# Reading the interface of a minibinder against a bacterial transcriptional repressor

The target was a bacterial transcriptional repressor.

Target sequence: MTHEAKEKFNKLREEGYRITSQREQLLEFFYNLPDGEHLSAEEMHKKLTEKGIKISLATLYRSLKFLVINGFIRELDFGEDHKHYELKGPDNKQHQHLICNSCGLTVEFEDKNLYDYAIKIAKRNNSFEIRDYQFKIFGLCEKCRGLT

Starting minibinder sequence: SKLFKLLNELKEKVIKDIDYFKDNEEIYDLAKEYKNIEITEETLSNLETNLFDMFMALKKHLKEYGDGDKKYVEMYELVDKVYNQLVKEQ

Predicted complex (target, then binder):
């Protein structure tokens, strides 16, 4: 487990939250994913099983919900039957996605001006505190449009 | 070991009393899961997560409905005891 992950867990314990060792392993799995990578619960279950980490699918779903509620990971809805999950870092508020409706391709981009406008909107409308920001554009990728 | 004796004691209580908890779907589902987990060294991590969630569900129930139902109180106390022993022996 990374130093950053241990510090975050220690802070939660100090605040009275209880994190099982299995959920620590799951969060460590997320910290070791490539930047911007996201997985469904089923994909994650397969990868954890391949690593010899035995967790039932029911327990995995409950643990993912726990980690989302406590702000460790983000649930992503790409219009599919299955939600995807990714690590929620302090600086990933600028994560912005293009999603292909046909093949499911996701393209991550970062546009700071777009996020800065979101900040301005939140301030001007009831002084919202931004706790999470997700920007999604749905359409057809170059391949699915037939341009390649 | 003391941990495995406690884990099996809880399993026996769950088997005996599980139908009493049918009115709380969350507790009932967690108890069913616990009953079906084979108690071995390899399943301790699954047992830990189940016990934590069952402890929290029982605590939530007692906070909402009070501690007048002795079956809920007894299960809460045993789950708490078993969970703490499991964490201690990690």
């Amino acid at each position: 487990m990374t130093h950053e992950a241990k510090e975050k867990f220690n802070k939660l314990r100090e605040e009275g939250y209880r994190i099982t060792s299995q959920r620590e392993q799951l969060l460590e799995f997320f910290y070791n994913l490539p930047d911007g990578e996201h997985l469904s619960a089923e994909e994650m279950h397969k990868k954890l099983t391949e690593k010899g980490i035995k967790i039932s699918l029911a327990t995995l779903y409950r643990s993912l919900k726990f980690l989302v509620i406590n702000g460790f990971i983000r649930e992503l809805d790409f219009g599919e039957d299955h939600k995807h999950y990714e690590l929620k870092g302090p600086d990933n508020k600028q994560h912005q996605h293009l999603i292909c409706n046909s093949c499911g391709l996701t393209v991550e981009f970062e546009d700071k001006n777009l996020y800065d406008y979101a900040i301005k909107i939140a301030k001007r409308n009831n002084s919202f505190e931004i706790r999470d920001y997700q920007f999604k554009i749905f359409g057809l990728c170059e391949k699915c449009r037939g341009l390649t | 070991s003391k941990l495995f004796k406690l884990l099996n004691e809880l399993k026996e209580k769950v088997i005996k009393d599980i139908d009493y908890f049918k009115d709380n779907e969350e507790i009932y589902d967690l108890a069913k899961e616990y009953k079906n987990i084979e108690i071995t060294e390899e399943t301790l991590s699954n047992l830990e997560t189940n016990l934590f969630d069952m402890f929290m569900a029982l605590k939530k129930h007692l906070k909402e409905y009070g501690d007048g139902d002795k079956k809920y109180v007894e299960m809460y106390e045993l789950v708490d005891k078993v969970y703490n022993q499991l964490v201690k022996e990690q």

All the structures and outcomes that follow were predicted by computation, and none was measured in a laboratory.

## Helix 3 and the binder's C-terminus

We begin on helix 3 of the binder with N46D, at an asparagine that made a hydrogen bond to the target's Q22. Computed binding went up, and this variant became the running best. The aspartate kept that bond, added hydrogen bonds to the target's T59 and the backbone of S56, and settled against I55, S56 and T59. Nearby, the binder's S45 gained hydrogen bonds to the target, while its E33 lost one. A carboxylate is a strong hydrogen-bond acceptor, which probably suited this cluster of donors.

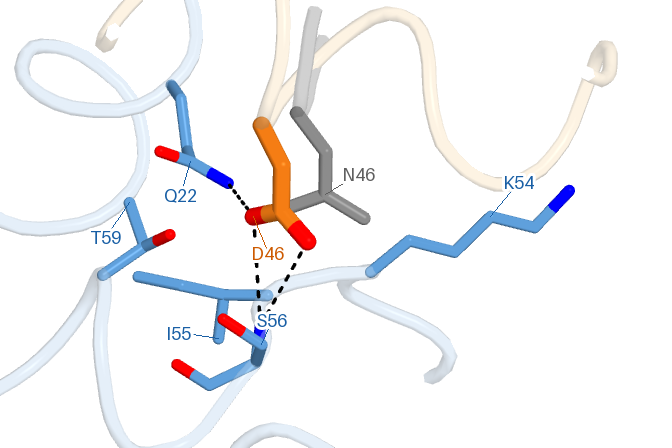
N46D beside the target's Q22, I55, S56 and T59, with the old side chain in gray, the new one in orange and target residues in blue. Here and below, any dashes link polar atoms that lie close in one sampled model; the text counts only contacts that most of the models share.

Q90L changed the binder's C-terminal residue, a glutamine that only grazed the target's S21. The edit was predicted to be neutral and was not kept. Leucine stayed just as peripheral, so it presumably found little surface to bury.

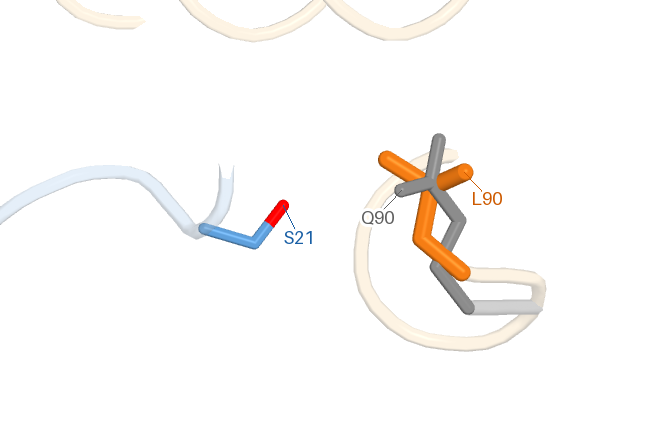
Q90L near the target's S21.

Back on helix 3, D53Y replaced an aspartate that formed salt bridges with the target's R23 and R62. The predicted loss was large, and D53 stayed. The binder could no longer be placed reliably on the target, so we have no new contacts to inspect. A likely explanation is that a bulky, uncharged ring could not stand in for a compact negative charge between arginines.

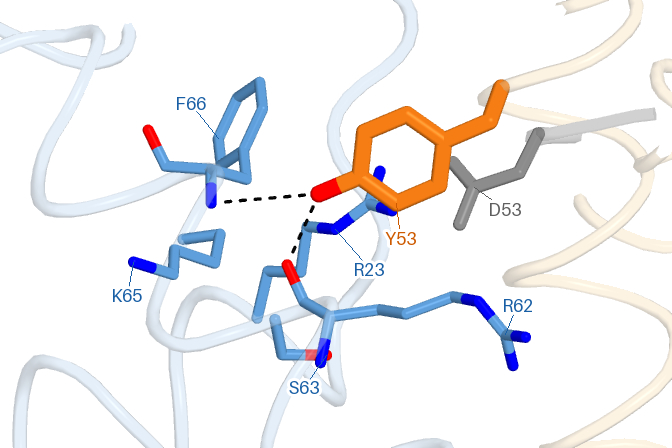
D53Y with the target's R23, R62, S63, K65 and F66.

## Helix 2 and the C-terminal loop

On the binder's helix 2, L30 rested against the target's R62, and the next edit was L30Y. This variant ranked worse than the running best and was dropped. Tyrosine lay against the same arginine, so the contacts alone did not explain the difference.

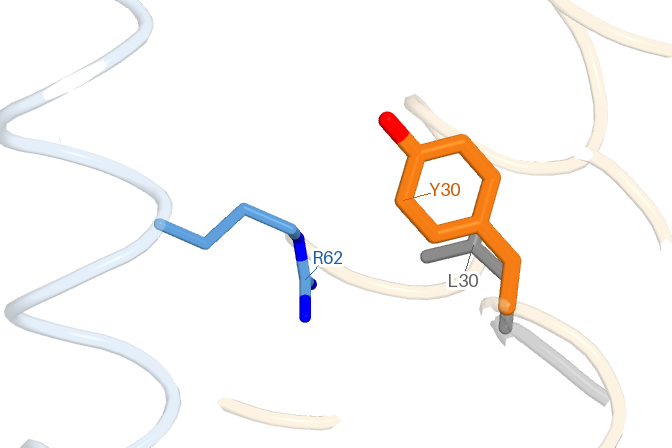
L30Y next to the target's R62.

Q90M returned to the binder's terminal glutamine and its faint contact with the target's S21. Computed binding was essentially unchanged, and the running best stood. Methionine also just skimmed S21. Together with the leucine result, this suggested that the end of the chain contributed little.

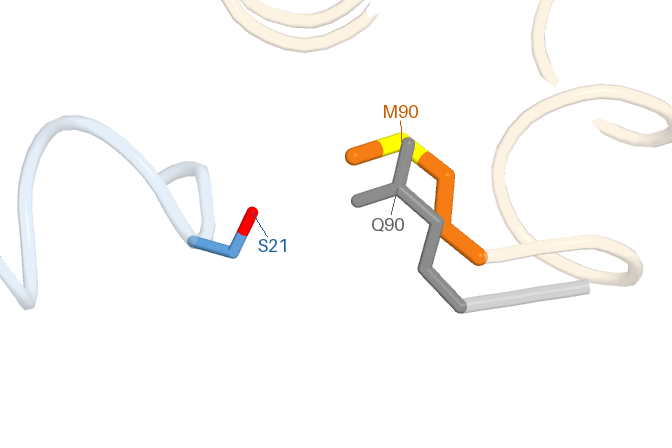
Q90M near the target's S21.

## Along the face of helix 3

One variant combined E42D, S45G and F52Q. Beforehand, E42 had hardly reached the target's K54, S45 had hydrogen-bonded to the target's Q22 and the backbone of K54, and F52 had leaned on the target's R18 and T20. The modelled interaction got stronger, and all three edits were carried forward.

D42 now lay against the target's K54 and formed a salt bridge with it. G45 gave up the serine's hydrogen bonds, and Q52 kept the same neighbours as the phenylalanine. The new charge pair is a plausible contributor, but the edits arrived together and we cannot credit any one of them.

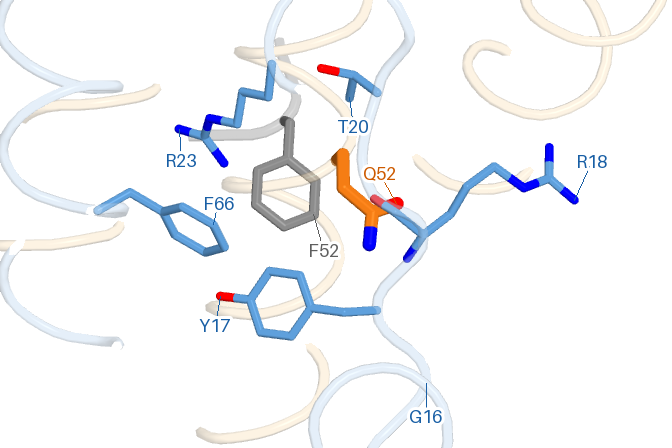
F52Q with the target's Y17, R18, T20 and R23.

E48R reversed the charge of a binder glutamate that sat against the target's T20. Computed binding fell sharply, so the glutamate was retained. Arginine still touched T20, and the contacts gave no direct explanation. One inference is electrostatic: with R18, R23 and R62, this face of the target was rich in positive charge and may have repelled another arginine.

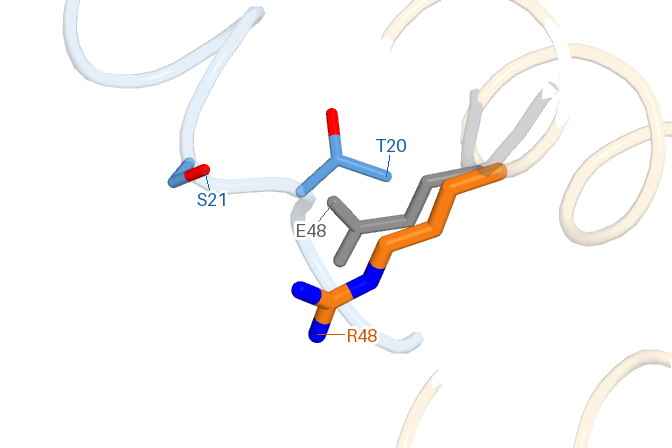
E48R beside the target's T20 and S21.

Next came Q52S, shortening the binder glutamine that lay along the target's R18 and T20. The edit was predicted to be beneficial and entered the running best. Serine traded that packing for a hydrogen bond to the backbone of the target's R18. Loops often leave backbone groups available for bonding, and a small hydroxyl side chain probably matched this one better than a long, flexible amide did.

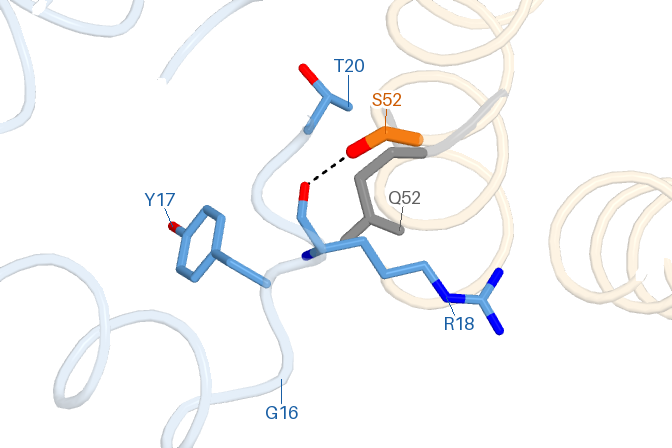
Q52S with the target's G16, Y17, R18 and T20.

T49Y altered a binder threonine that hydrogen-bonded to the target's T20 and Q22 while nestling against R23 and T59. The variant ranked far worse and was set aside. Tyrosine reached further across the target, touching I55 and S63 and bonding to the backbone of Q22 and R23. However, the threonine's original hydrogen bonds were gone, and the binder's D46 lost its own bond to Q22. The ring seems to have disturbed a closely fitted polar network, at a cost that its wider reach did not repay.

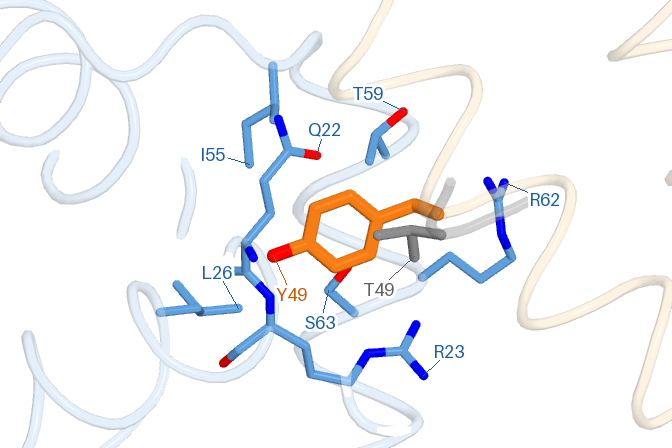
T49Y among the target's Q22, R23, I55, T59 and S63.

## The flanking helices, opposite R62 and R18 of the target

On helix 2, E33W replaced a glutamate that made a salt bridge with the target's R62. The modelled interaction stayed about as strong, and the edit was not adopted. Tryptophan only brushed the target's T59, but the binder's E26 now paired with R62, and its N50 and K60 gained hydrogen bonds to the target's T59 and Y17, respectively. Those adjustments may have made up for the missing bridge.

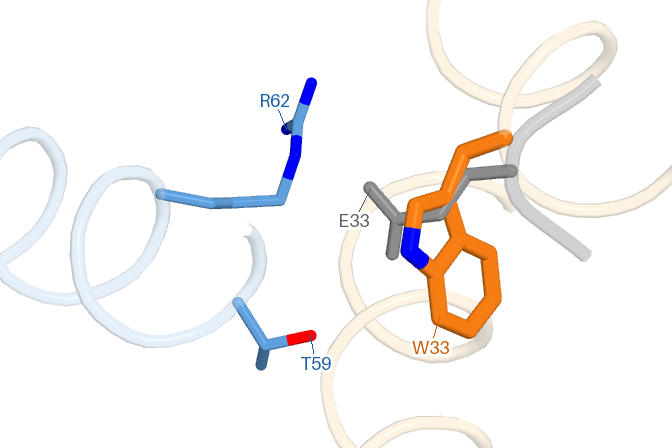
E33W with the target's T59 and R62.

On helix 4, Y83E exchanged a tyrosine that lay against the target's R18 for a glutamate. This variant ranked about level with the running best, which kept its tyrosine. Glutamate maintained the packing and added a salt bridge to R18, while the binder's N84 lost its hydrogen bond to that arginine. One polar contact may simply have replaced another.

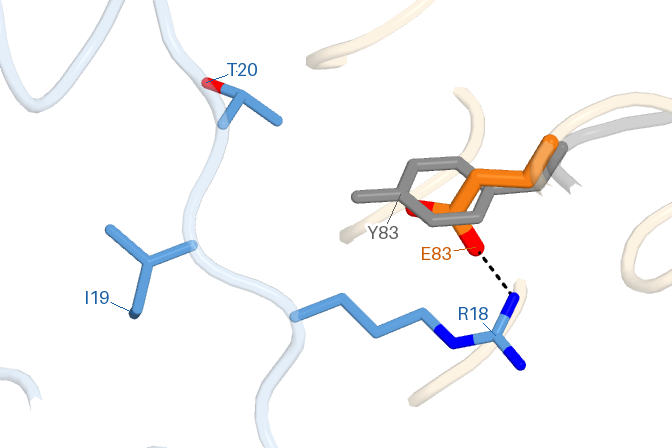
Y83E beside the target's R18, I19 and T20.

## The middle of helix 3, and helix 1

D46Y, N50E and S52Q were then tried together. In the running best, D46 hydrogen-bonded to the target's Q22, S56 and T59, N50 made only glancing contact with the target's R62, and S52 bonded to the backbone of the target's R18. The result was a large predicted loss, and none of the edits was kept.

Y46 still bonded to the target's S56, but no longer to Q22 or T59, and the binder's D42 and E33 lost their salt bridges. E50 gained a hydrogen bond to the target's T59 and a bridge to R62, while Q52 swapped the backbone bond for one to the target's R23. Glutamine had already ranked below serine at position 52, and a ring at 46 plausibly added to the cost, though the shares could not be separated.

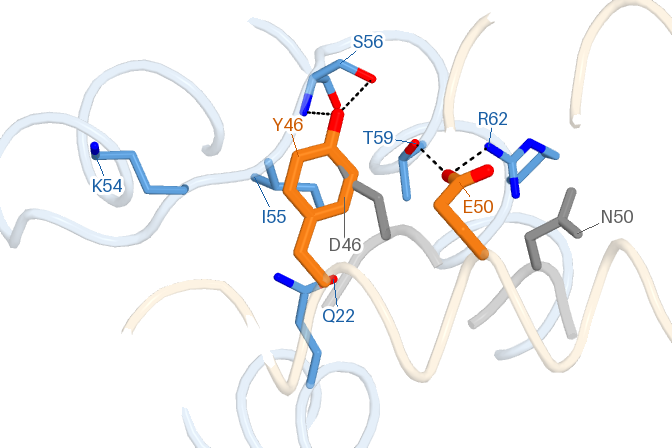
D46Y and N50E with the target's Q22, K54, S56, T59 and R62.

N50Y changed only the binder asparagine at the fringe of the target's R62. It was predicted to be neutral, leaving the running best as it was. Despite its size, tyrosine engaged the arginine no more closely, which suggested that this position had room to spare.

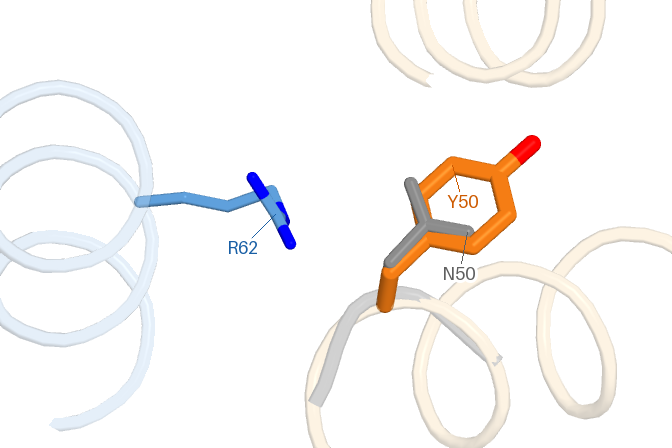
N50Y near the target's R62.

I15K put a lysine on helix 1, where isoleucine had made no lasting contact with the target. Computed binding hardly moved, and I15 remained. Lysine made no lasting contact either, so the position was probably too remote to matter to the interface.

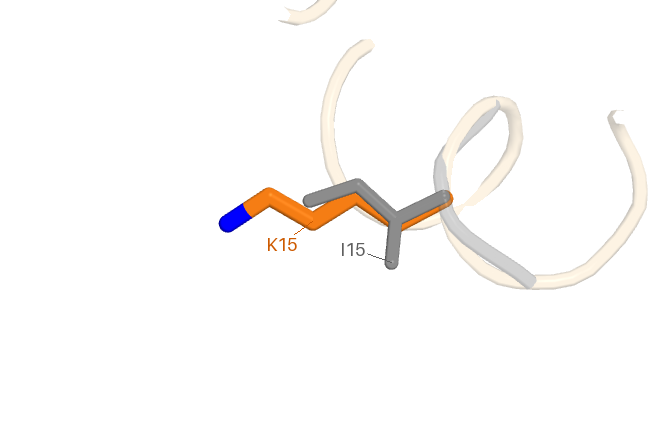
I15K, with no target residue close enough to be drawn.

## Charged and polar contacts across helices 2, 3 and 4

Another variant joined L30D, E33K and D80H. L30 had rested on the target's R62, E33 had formed a salt bridge with it, and D80, on helix 4, had paired with the target's R18. The modelled interaction became much weaker, and the set was discarded.

D30 did form a salt bridge with the target's R62, but K33 brought a positive charge up against the same arginine, and H80 had no stable contact with the target. Since removing the charge at 33 with tryptophan had been neutral, the loss of that glutamate alone was an unlikely cause. Repulsion from the lysine, the lost leucine packing and the broken bridge to R18 could each have contributed.

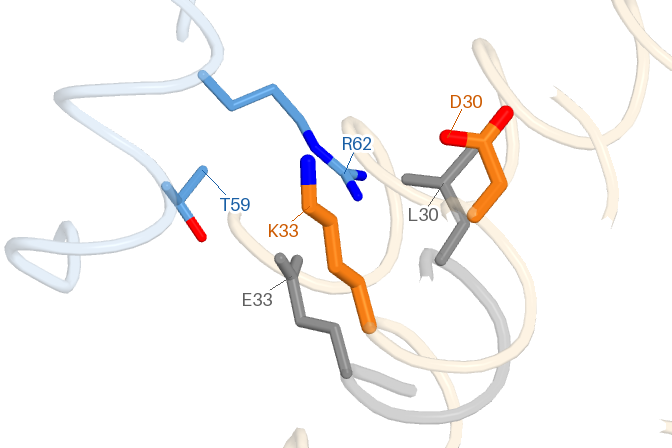
E33K and L30D beside the target's T59 and R62.

G45D, D46I and E48G all fell within one turn of helix 3. G45 had lightly touched the target's Q22, D46 had bonded to the target's Q22, S56 and T59, and E48 had sat against the target's T20. The combination was predicted to be strongly deleterious and went no further. No trustworthy arrangement of the complex emerged, so any reason has to come from chemistry alone. An isoleucine side chain cannot make the aspartate's hydrogen bonds, and glycine at 48 removes both a charge and a packing surface, but neither edit was tested by itself.

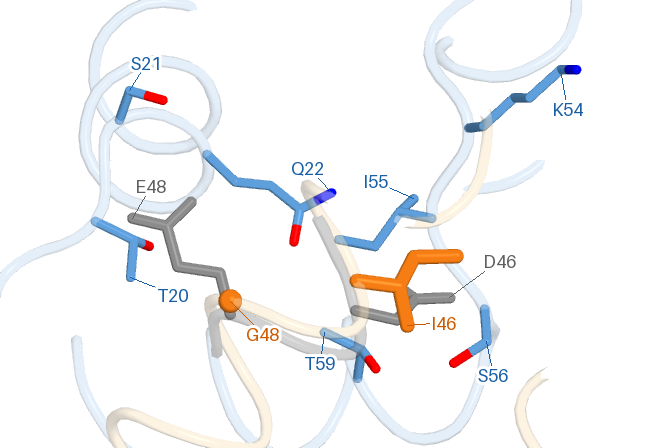
D46I and E48G with the target's T20, S21, Q22, S56 and T59.

## Helix 3 opposite the target's R18 to R23 segment

F55K replaced a binder phenylalanine whose ring lay against the target's R18. Computed binding went down, and F55 was retained. Lysine found no steady partner, and the binder's D80 and N84 also lost their hold on R18. An aromatic ring is a good neighbour for an arginine, whereas lysine carries the same charge, so the phenylalanine may have helped to position R18 for helix 4.

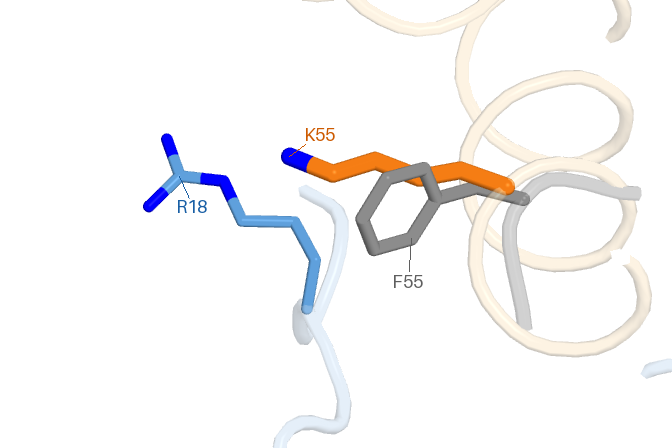
F55K next to the target's R18.

T49E revisited the binder threonine that bonded to the target's T20 and Q22 and touched R23 and T59. This brought a predicted loss, and the running best was unchanged. Glutamate kept hydrogen bonds to T20 and Q22 and even added a salt bridge with R23. Yet the binder's D46 lost its bond to Q22 and its packing against T59, just as it had with T49Y. Both results suggested that a side chain larger than threonine interfered with the neighbouring aspartate.

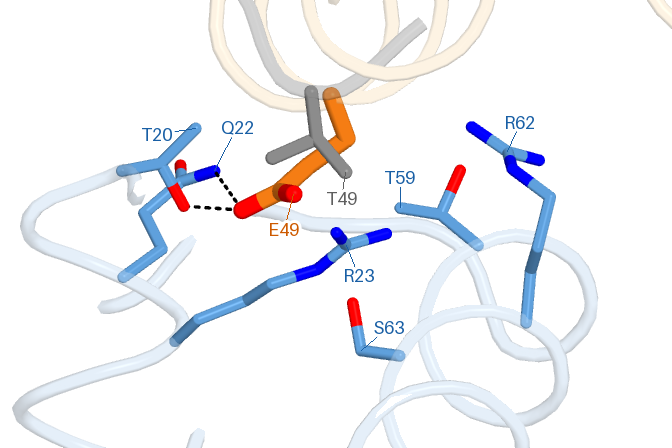
T49E among the target's T20, Q22, R23 and T59.

T40N, F55K and H61N were made as a set. Neither T40, in a binder loop, nor H61, on helix 3, had been in regular contact with the target, while F55 had lain against the target's R18. The variant ranked worse and was not carried forward. None of the new side chains held on to the target. The binder's D53 and M56 picked up contacts with R18, but its S52 and D80 lost theirs. Because F55K had been deleterious alone, it was the likeliest cause here.

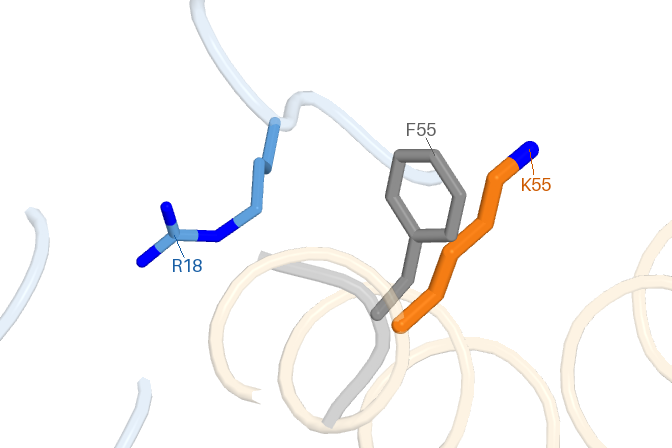
F55K and the target's R18, in the variant that also carried T40N and H61N.

## The whole interface

The best design overall was the one completed by Q52S. It differed from the start by E42D, S45G, N46D and F52S, ranked far better than the start, and had a confidently predicted interface.

Final minibinder sequence: SKLFKLLNELKEKVIKDIDYFKDNEEIYDLAKEYKNIEITEDTLGDLETNLSDMFMALKKHLKEYGDGDKKYVEMYELVDKVYNQLVKEQ

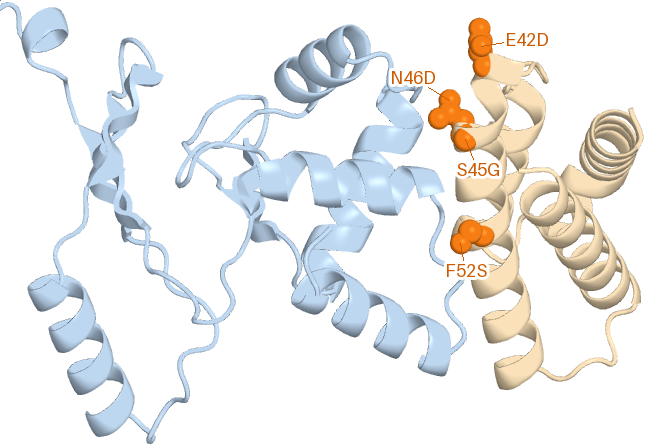
The final complex, with the target in pale blue, the binder in pale orange and the side chains that differ from the start as orange spheres.

So what did this target want from a binder? The predictions favored a helix 3 lined with compact acidic and polar side chains. At its centre were aspartate at 46, bonding to the target's Q22, S56 and T59, threonine at 49, bonding to the target's T20 and Q22, and aspartate at 53, bridging the target's R23 and R62. Serine was preferred to glutamine at 52, where it reached the target's backbone, and glutamate was much preferred to arginine at 48. Aspartate at 42 paired with the target's K54, although its benefit was never isolated.

Around that centre, the predictions favored nonpolar support for the target's arginines, with leucine at 30 against R62 and phenylalanine at 55 against R18. The binder's D80, Y83 and N84 also gathered around R18. Binder positions 15, 33, 50, 83 and 90 tolerated the single edits tried there, without a predicted gain.

The predictions argued against bulky rings at 30, 49 and 53, and probably at 46, against a longer acid at 49, and against positive charge at 48 and 55, and perhaps at 33. Above all, they favored keeping the hydrogen-bond network around the binder's D46 and T49 intact, even over adding a new salt bridge.